Interviewer: A phenylalanine sits on a helix of our target, a betaproteobacterial acyl carrier protein, between greasy side chains and a cluster of acids. The target sequence is: MDILTVIRDFLHDRLEIDPATIQPETTLAELQIDSLMLVELIFECEDKFHVTFERDTPAPKNIGELVVIVEEFIAESKKTEQT

The starting antibody Fv, numbered sequentially along each chain, is: VH: QVQLVQSGAEVKKPGSSVKVSCKASGGASHLPFVSWVRQAPGQGLEWMGWIFSLFGPTNYAQKFQGRVIITADESSNTAYMELNSLKSEDTAVYYCAKIDLGAGRDSDGGPSYFLVIWGQGTMVTVSS VL: DIVLTQTPLSLPVSLGDQASISCRSSQSVVYHRGNRFVHWYLQKPGQSPKLLIYKNSNRASGVPDRFSGSGSGTDFTLKISRVEAEDLGVYFCSQVDSDGRTTFGAGTKLELK

In silico complex, binder last:
Amino acid sequence: MDILTVIRDFLHDRLEIDPATIQPETTLAELQIDSLMLVELIFECEDKFHVTFERDTPAPKNIGELVVIVEEFIAESKKTEQT
Amino acid sequence: QVQLVQSGAEVKKPGSSVKVSCKASGGASHLPFVSWVRQAPGQGLEWMGWIFSLFGPTNYAQKFQGRVIITADESSNTAYMELNSLKSEDTAVYYCAKIDLGAGRDSDGGPSYFLVIWGQGTMVTVSS
Amino acid sequence: DIVLTQTPLSLPVSLGDQASISCRSSQSVVYHRGNRFVHWYLQKPGQSPKLLIYKNSNRASGVPDRFSGSGSGTDFTLKISRVEAEDLGVYFCSQVDSDGRTTFGAGTKLELK
């Protein structure tokens, strides 16, 4: 399951937003995502992709930036699992 | 085995500020999600706010909005609570606590937000 | 804002008694997140609070099975089947609202007669 699909499904389920309107350039402000919803979205991504967001990073402004952040943490998690 | 260790007791004058620290140690000492709770002498527990250290979002109880600042330093696994414009009724023990969202992250309820590990408490006395 | 009403505020017992503590939430409607959870904390004399029960009925690590939690909707209960001396202290229930803000009940002091 790709990261954008996970984000679209979450926002559809929680905020009733049409997934088709959620594009990489769509800002979090346009979607009216507040601090609590952002925390819950991050935990959804951690659960779905089996990662832990363990380092500080600048807050994403739009969906595309969030996808990149999640991709980076997934890649870091795979490196840590090497024996 | 994770422990939260808070800074020591403080005596403050009315109108001043206090900043209490809360450091995670032992085990996997990452402290991503921290709540602050206070308890006045002989009273119950009063929630003040939390910080999620990733991206830095905060949530404050309405009573403390404008007077409380909660911050975190990920590099030292330390959270801070600063309370400004102190009054005598702010005399209390201040606790930090690690928030756990738990295995209860299901599609119906979202995270549960329970306080899994508590610091030892910091007594702040506000007197003339 | 959620108001959690704990009853009783003081519960005198003899060792070996059953004890039952009630927590009632002022909110009866389902939030957009689904079920409402109550958590229980025990504060022993001179100590910090410690997690006892989470999500209505799950015992925290190291909590004996004489502790049980139950409830749904607005009514929640903590039971102790046989009170021991180490169980004495103040019990707080807690709930998180739809804005992610925590509320505590006023506390129930479990004490010897």

What are we judging it by?

Designer: Every structure and outcome here is computed by a model, not measured. That phenylalanine is the target's Phe43, with Val39 and Ile42 on one side and Glu44, Glu46 and Asp47 on the other.

Interviewer: What does heavy-chain H30S do? In CDR-H1, the histidine rests against the target's Glu54.

Designer: Predicted binding is about the same, so the parent sequence stays. Serine makes no lasting contact, suggesting this one is dispensable.

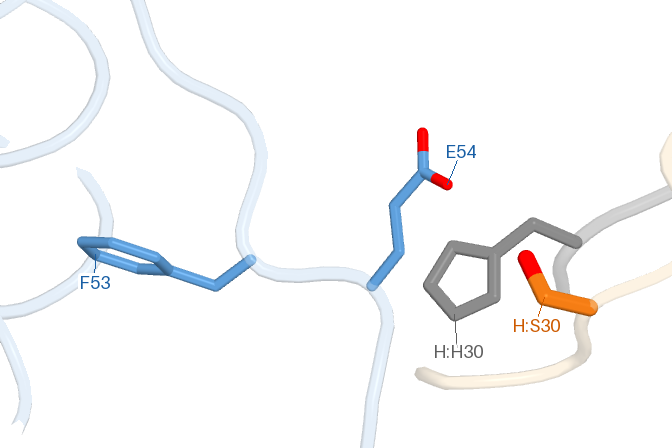
Heavy-chain H30S near target Phe53 and Glu54, with the old side chain gray, the new one orange and target residues blue. Here and below, any dashes link polar atoms that lie close in one sampled model; the discussion ignores those that don't recur across predictions.

Interviewer: And heavy-chain R105S? This CDR-H3 arginine lies against the target's Phe43 and hydrogen-bonds to its backbone.

Designer: It is expected neither to help nor to hurt. Serine gives up those contacts, so they probably contribute little.

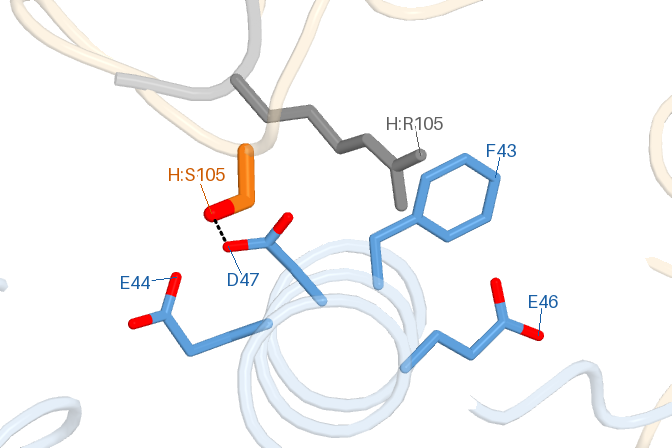
Heavy-chain R105S beside target Phe43, Glu44, Glu46 and Asp47.

Interviewer: Take heavy-chain Y113R + light-chain D99A. The tyrosine touches target Leu36 and hydrogen-bonds to Glu40, while the CDR-L3 aspartate grazes Leu36.

Designer: That variant is expected to be a weaker binder. The model cannot place it reliably, so there are no new contacts to read. Losing a ring beside leucine is a plausible cause, but the substitutions aren't separated.

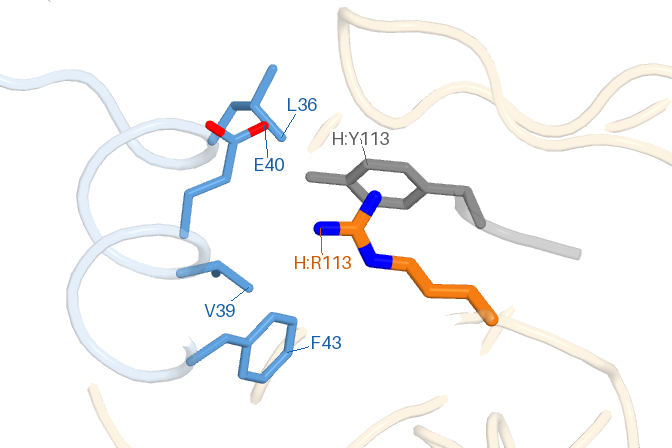
Heavy-chain Y113R with target Leu36, Val39, Glu40 and Phe43.

Interviewer: What about heavy-chain R105Y + D106S? The arginine meets target Phe43, and the aspartate has no regular partner.

Designer: The model sees no real difference. Tyrosine hydrogen-bonds to the target's Arg14 and leans on Glu40, while serine stays free. The new contacts may simply replace the old.

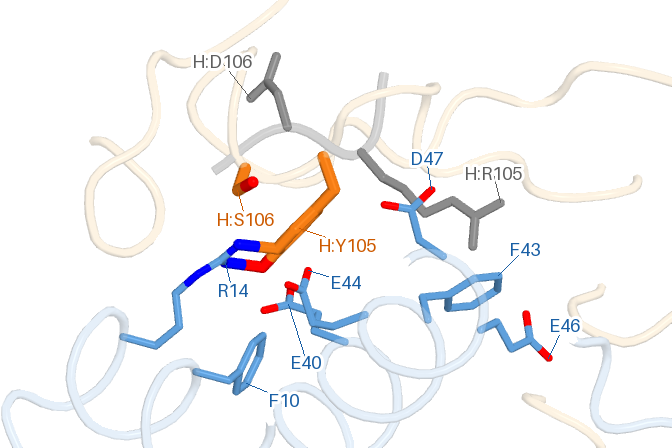
Heavy-chain R105Y + D106S, with target residues including Arg14, Glu40 and Phe43.

Interviewer: Heavy-chain F52P + D106G? The CDR-H2 phenylalanine covers target Val39, Ile42 and Phe43, and the aspartate holds nothing.

Designer: This one is far less likely to bind, by the model, and has no dependable pose. I suspect the proline, which removes a ring from the hydrophobic center and could distort the loop, though glycine may contribute.

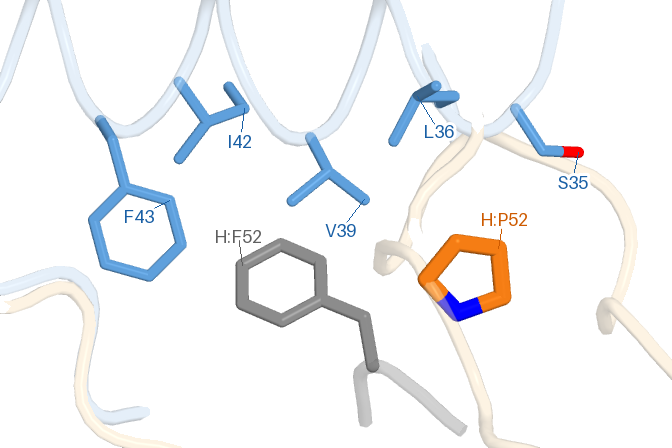
Heavy-chain F52P, laid onto the earlier design's pose, near target Val39, Ile42 and Phe43.

Interviewer: How does heavy-chain G110S + light-chain D99N fare? The glycine is out of steady contact, and the aspartate just brushes target Leu36.

Designer: It is predicted to bind much like the parent sequence. Neither new residue engages the target, which probably explains the indifference.

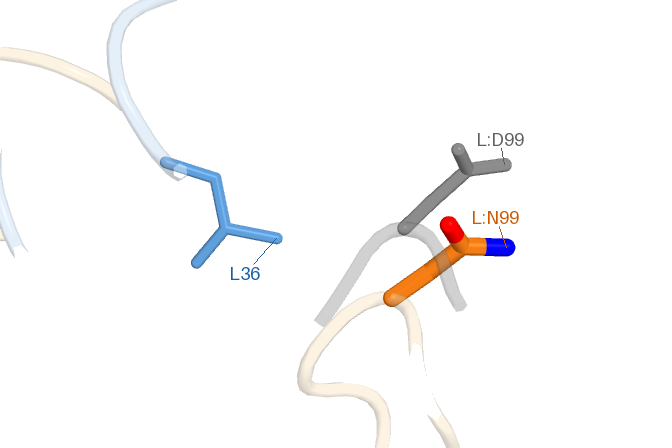
Light-chain D99N near target Leu36.

Interviewer: In heavy-chain S53A + L54W, the serine skims target Asp56 and the leucine sits against Phe53 and Thr57. What happens?

Designer: Expected binding holds level, and the starting design remains the parent sequence. Alanine makes no steady contact. Tryptophan adds the target's Ile42, Pro60 and Ile69 and a hydrogen bond to the Thr57 backbone. But the pose shifts, and heavy-chain Phe33 and Phe52 leave target Phe43, so gains and losses may cancel.

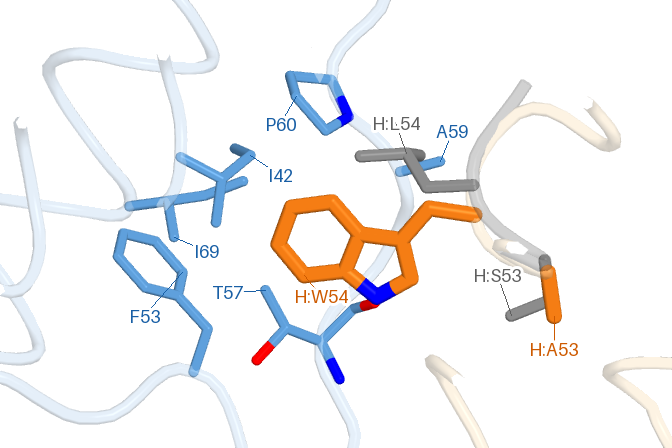
Heavy-chain S53A + L54W, with the old binder laid onto the new pose, near target Ile42, Phe53, Thr57, Pro60 and Ile69.

Interviewer: And heavy-chain P57Y? That CDR-H2 proline touches only the target's Ser35.

Designer: It is expected to help, and becomes the parent sequence. Tyrosine keeps Ser35 and reaches the target's Leu38 and Ala59. Heavy-chain Leu54 also gains target Ile42 and Phe73, plus a backbone hydrogen bond with Thr57. Covering more nonpolar surface is the likely benefit in this background.

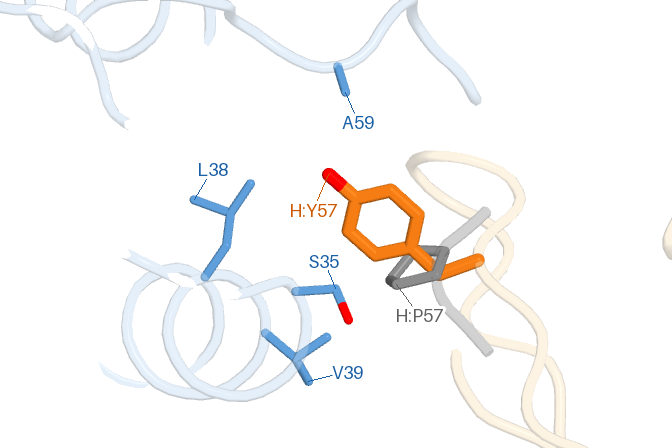
Heavy-chain P57Y with target Ser35, Leu38, Val39 and Ala59.

Interviewer: What of heavy-chain L54Q + F55Y? The leucine now meets target Ile42, Phe53, Thr57 and Phe73. The phenylalanine nestles among Leu38, Ile42 and the loop from Thr57 to Pro60.

Designer: The pair is expected to hurt. Glutamine turns to the target's Arg55 and the backbone of Glu54, while tyrosine retains only Ile42, Pro58 and Ala59. Both add polar groups to a greasy pocket, where shedding water is probably poorly repaid.

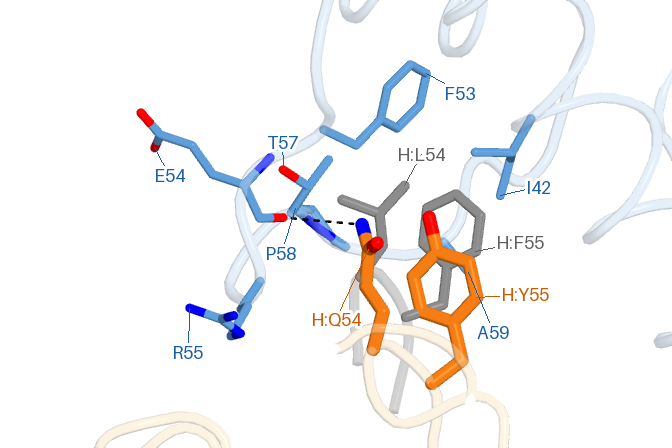
Heavy-chain L54Q + F55Y beside target Ile42, Phe53, Glu54, Arg55 and the neighboring loop.

Interviewer: Then heavy-chain F55M + R105W? The phenylalanine occupies that pocket, and the arginine now only grazes target Asp13.

Designer: A weaker binder is expected. Methionine keeps most pocket contacts but loses the target's Pro58, and heavy-chain Leu54 slips off target Ile42, Thr57 and Phe73. Tryptophan spreads over the target's Phe10, Arg14, Glu40 and Glu44. Since position 105 has tolerated other changes, I suspect a flexible chain fills the pocket less well than a ring.

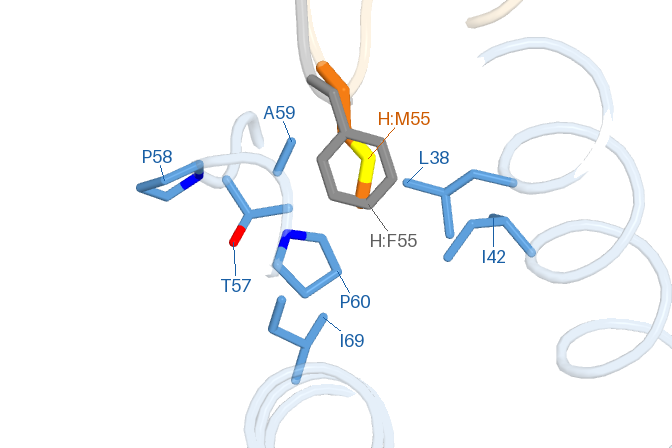
Heavy-chain F55M among target Leu38, Ile42, Thr57 to Pro60, and Ile69.

Interviewer: Consider heavy-chain H30E + P111Y. Histidine touches target Thr52 and Glu54 and hydrogen-bonds to the Phe53 backbone. The CDR-H3 proline rests on Leu36.

Designer: It is about as likely to bind as before, by the model, and isn't kept. Glutamate retains only the target's Glu54, while tyrosine meets Glu40 and hydrogen-bonds to Glu44. Either both matter little or their effects offset.

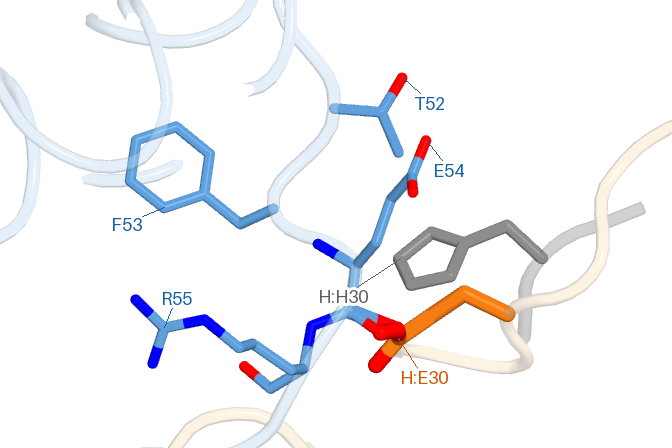
Heavy-chain H30E beside target Thr52, Phe53, Glu54 and Arg55.

Interviewer: Heavy-chain S53T? The serine is just within reach of target Asp56.

Designer: Predicted binding is essentially unchanged. Threonine's contact is equally faint, so its extra methyl seems to find nothing to cover.

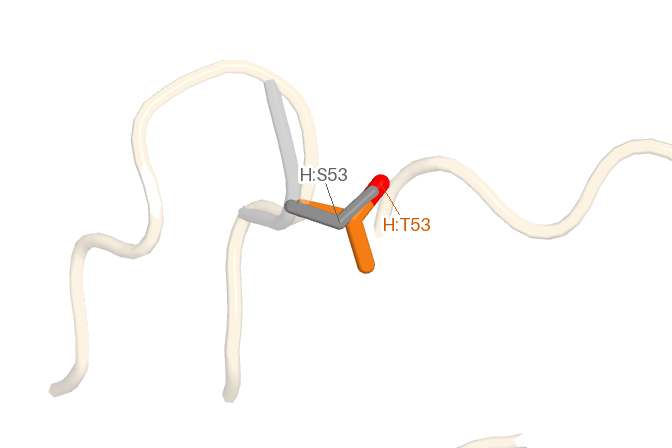
Heavy-chain S53T, with no target residue close enough to be drawn.

Interviewer: What about heavy-chain L101R + P111Y? The CDR-H3 leucine lies against target Glu40 and Phe43, and the proline against Leu36.

Designer: This is expected to be a stronger binder, and it takes over as the parent sequence. Arginine stays against the target's Phe43 and forms salt bridges with Glu46 and Asp47. Tyrosine covers Glu40 and Phe43 and hydrogen-bonds to Glu44 and Asp47. Heavy-chain Arg105 also pairs with target Glu44. Arginine seems well suited, offering a hydrocarbon stem to the ring and a positive tip to the acids. P111Y brought no gain alongside H30E, which points toward arginine, but the two may work together.

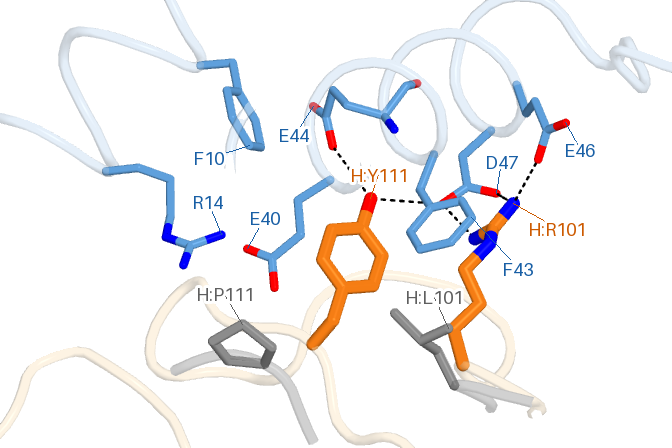
Heavy-chain L101R + P111Y, with the old binder laid onto the new pose, near target Glu40, Phe43, Glu44, Glu46 and Asp47.

Interviewer: Heavy-chain Y57P restores the proline, removing the tyrosine from target Ser35, Leu38 and Ala59. What follows?

Designer: The model expects little change, and tyrosine stays. Proline touches the target's Ser35 and Val39, and heavy-chain Trp50 settles against target Ser35, Leu36 and Val39. That may compensate, or the remodelled CDR-H3 may make the tyrosine matter less.

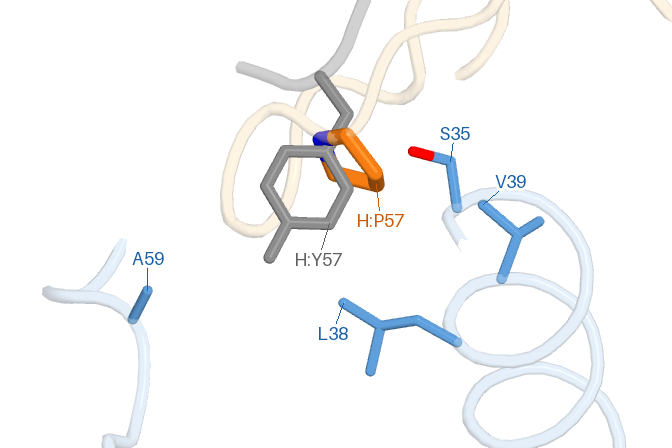
Heavy-chain Y57P with target Ser35, Leu38, Val39 and Ala59.

Interviewer: And heavy-chain R101G + G110E? The arginine touches target Phe43 and pairs with Glu46 and Asp47, while the glycine skims Arg14.

Designer: That makes it less likely to bind, by the model. Gly101 hardly reaches the target's Phe43, the salt bridges vanish, and heavy-chain Tyr111 loses its bond to target Asp47. The new glutamate remains at the fringe of target Arg14. This fits a role for Arg101, although adding negative charge near an acidic surface could also cost something.

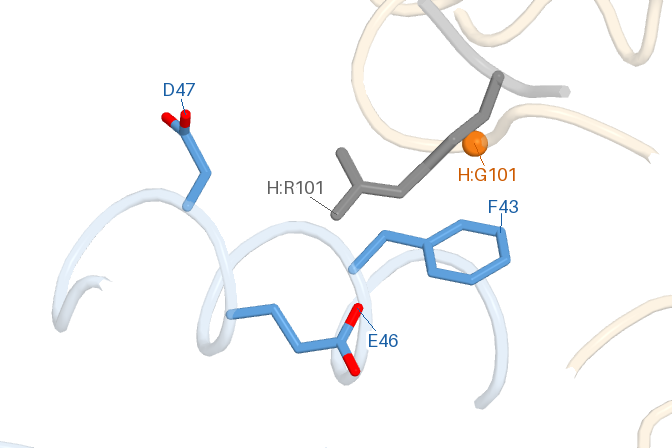
Heavy-chain R101G beside target Phe43, Glu46 and Asp47.

Interviewer: How about heavy-chain F55P + Y57M? The phenylalanine sits between the target's helix and loop, and the tyrosine against its Ser35, Leu38 and Ala59.

Designer: It is expected to hurt. Proline keeps only the target's Ile42 and Ala59, whereas methionine still covers Ser35 and Leu38 and adds Val39. The underfilled pocket is the likelier cause.

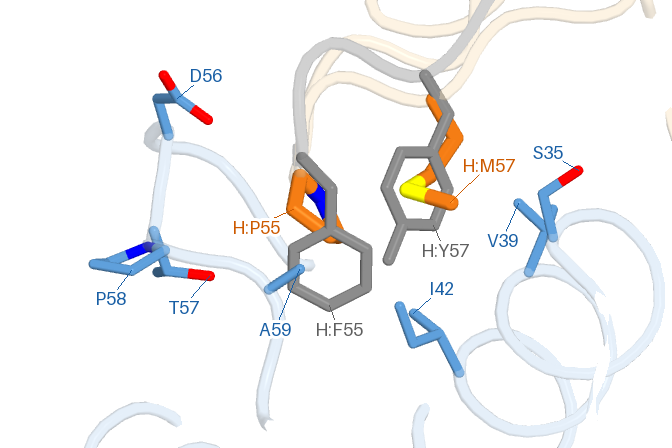
Heavy-chain F55P + Y57M near target Ser35, Val39, Ile42 and Asp56 to Ala59.

Interviewer: Take heavy-chain Y57I + light-chain D99Y. The existing tyrosine touches target Ser35, Leu38 and Ala59, and the aspartate brushes Leu36.

Designer: The variant is expected to be a stronger binder and becomes the parent sequence. Isoleucine fits against the target's Ser35, Leu38 and Val39, and heavy-chain Trp50 gains target Ser35, Leu36 and Val39. The light-chain tyrosine lies against target Asp34. Snugger nonpolar packing could help, as could removing an acid near Asp34, though the earlier variant carrying D99N showed no gain. Neither substitution can be credited alone.

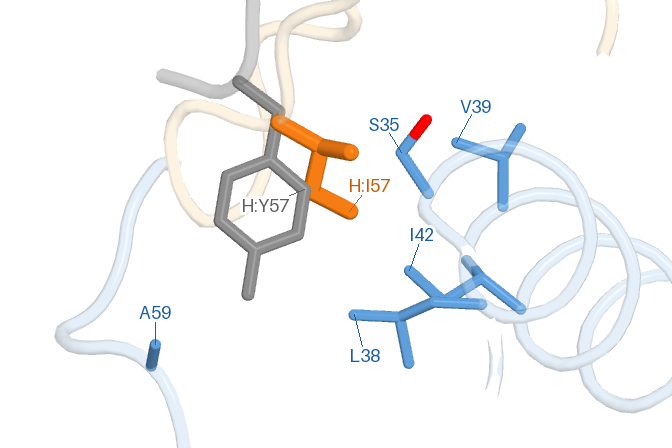
Heavy-chain Y57I with target Ser35, Leu38, Val39, Ile42 and Ala59.

Interviewer: Which design comes out best overall?

Designer: That last one, carrying heavy-chain P57I + L101R + P111Y and light-chain D99Y relative to the start. It is expected to be a far stronger binder than the starting design, and the model is confident of its interface. Its sequence is: VH: QVQLVQSGAEVKKPGSSVKVSCKASGGASHLPFVSWVRQAPGQGLEWMGWIFSLFGITNYAQKFQGRVIITADESSNTAYMELNSLKSEDTAVYYCAKIDRGAGRDSDGGYSYFLVIWGQGTMVTVSS VL: DIVLTQTPLSLPVSLGDQASISCRSSQSVVYHRGNRFVHWYLQKPGQSPKLLIYKNSNRASGVPDRFSGSGSGTDFTLKISRVEAEDLGVYFCSQVDSYGRTTFGAGTKLELK

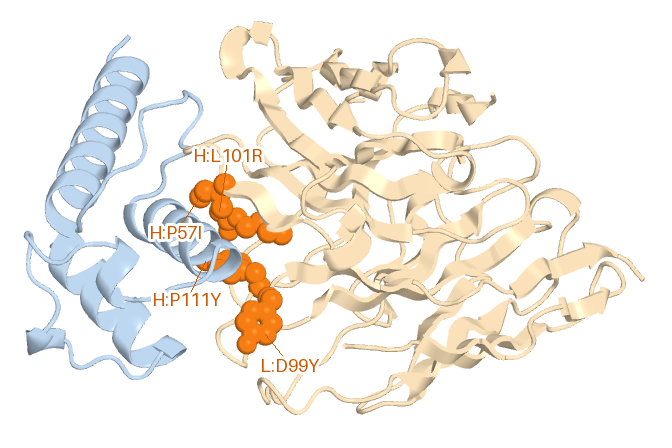
The final complex, with the target pale blue, the binder pale orange and side chains that differ from the start as orange spheres.

Interviewer: So what does this target want from a binder?

Designer: The predictions favor a hydrophobic core with charged and polar partners at its edge. Heavy-chain Phe33, Trp50 and Phe52 cover the target's helix around Val39, while heavy-chain Leu54 and Phe55 fill the pocket beside target Ile42. Heavy-chain position 57 takes several largely nonpolar side chains, with isoleucine in the best design, alongside light-chain Tyr99 against target Asp34.

Around the target's Phe43 and its acids, they favor heavy-chain Arg101 with Tyr111 and Tyr113, side chains that both cover surface and donate hydrogen bonds. Heavy-chain positions 30, 53 and 105 look more forgiving. Judging from paired substitutions, the things to avoid are polar groups in the pocket, giving up the rings at heavy-chain 52, 55 or 113, and stripping away the positive charge that faces the target's Glu46 and Asp47.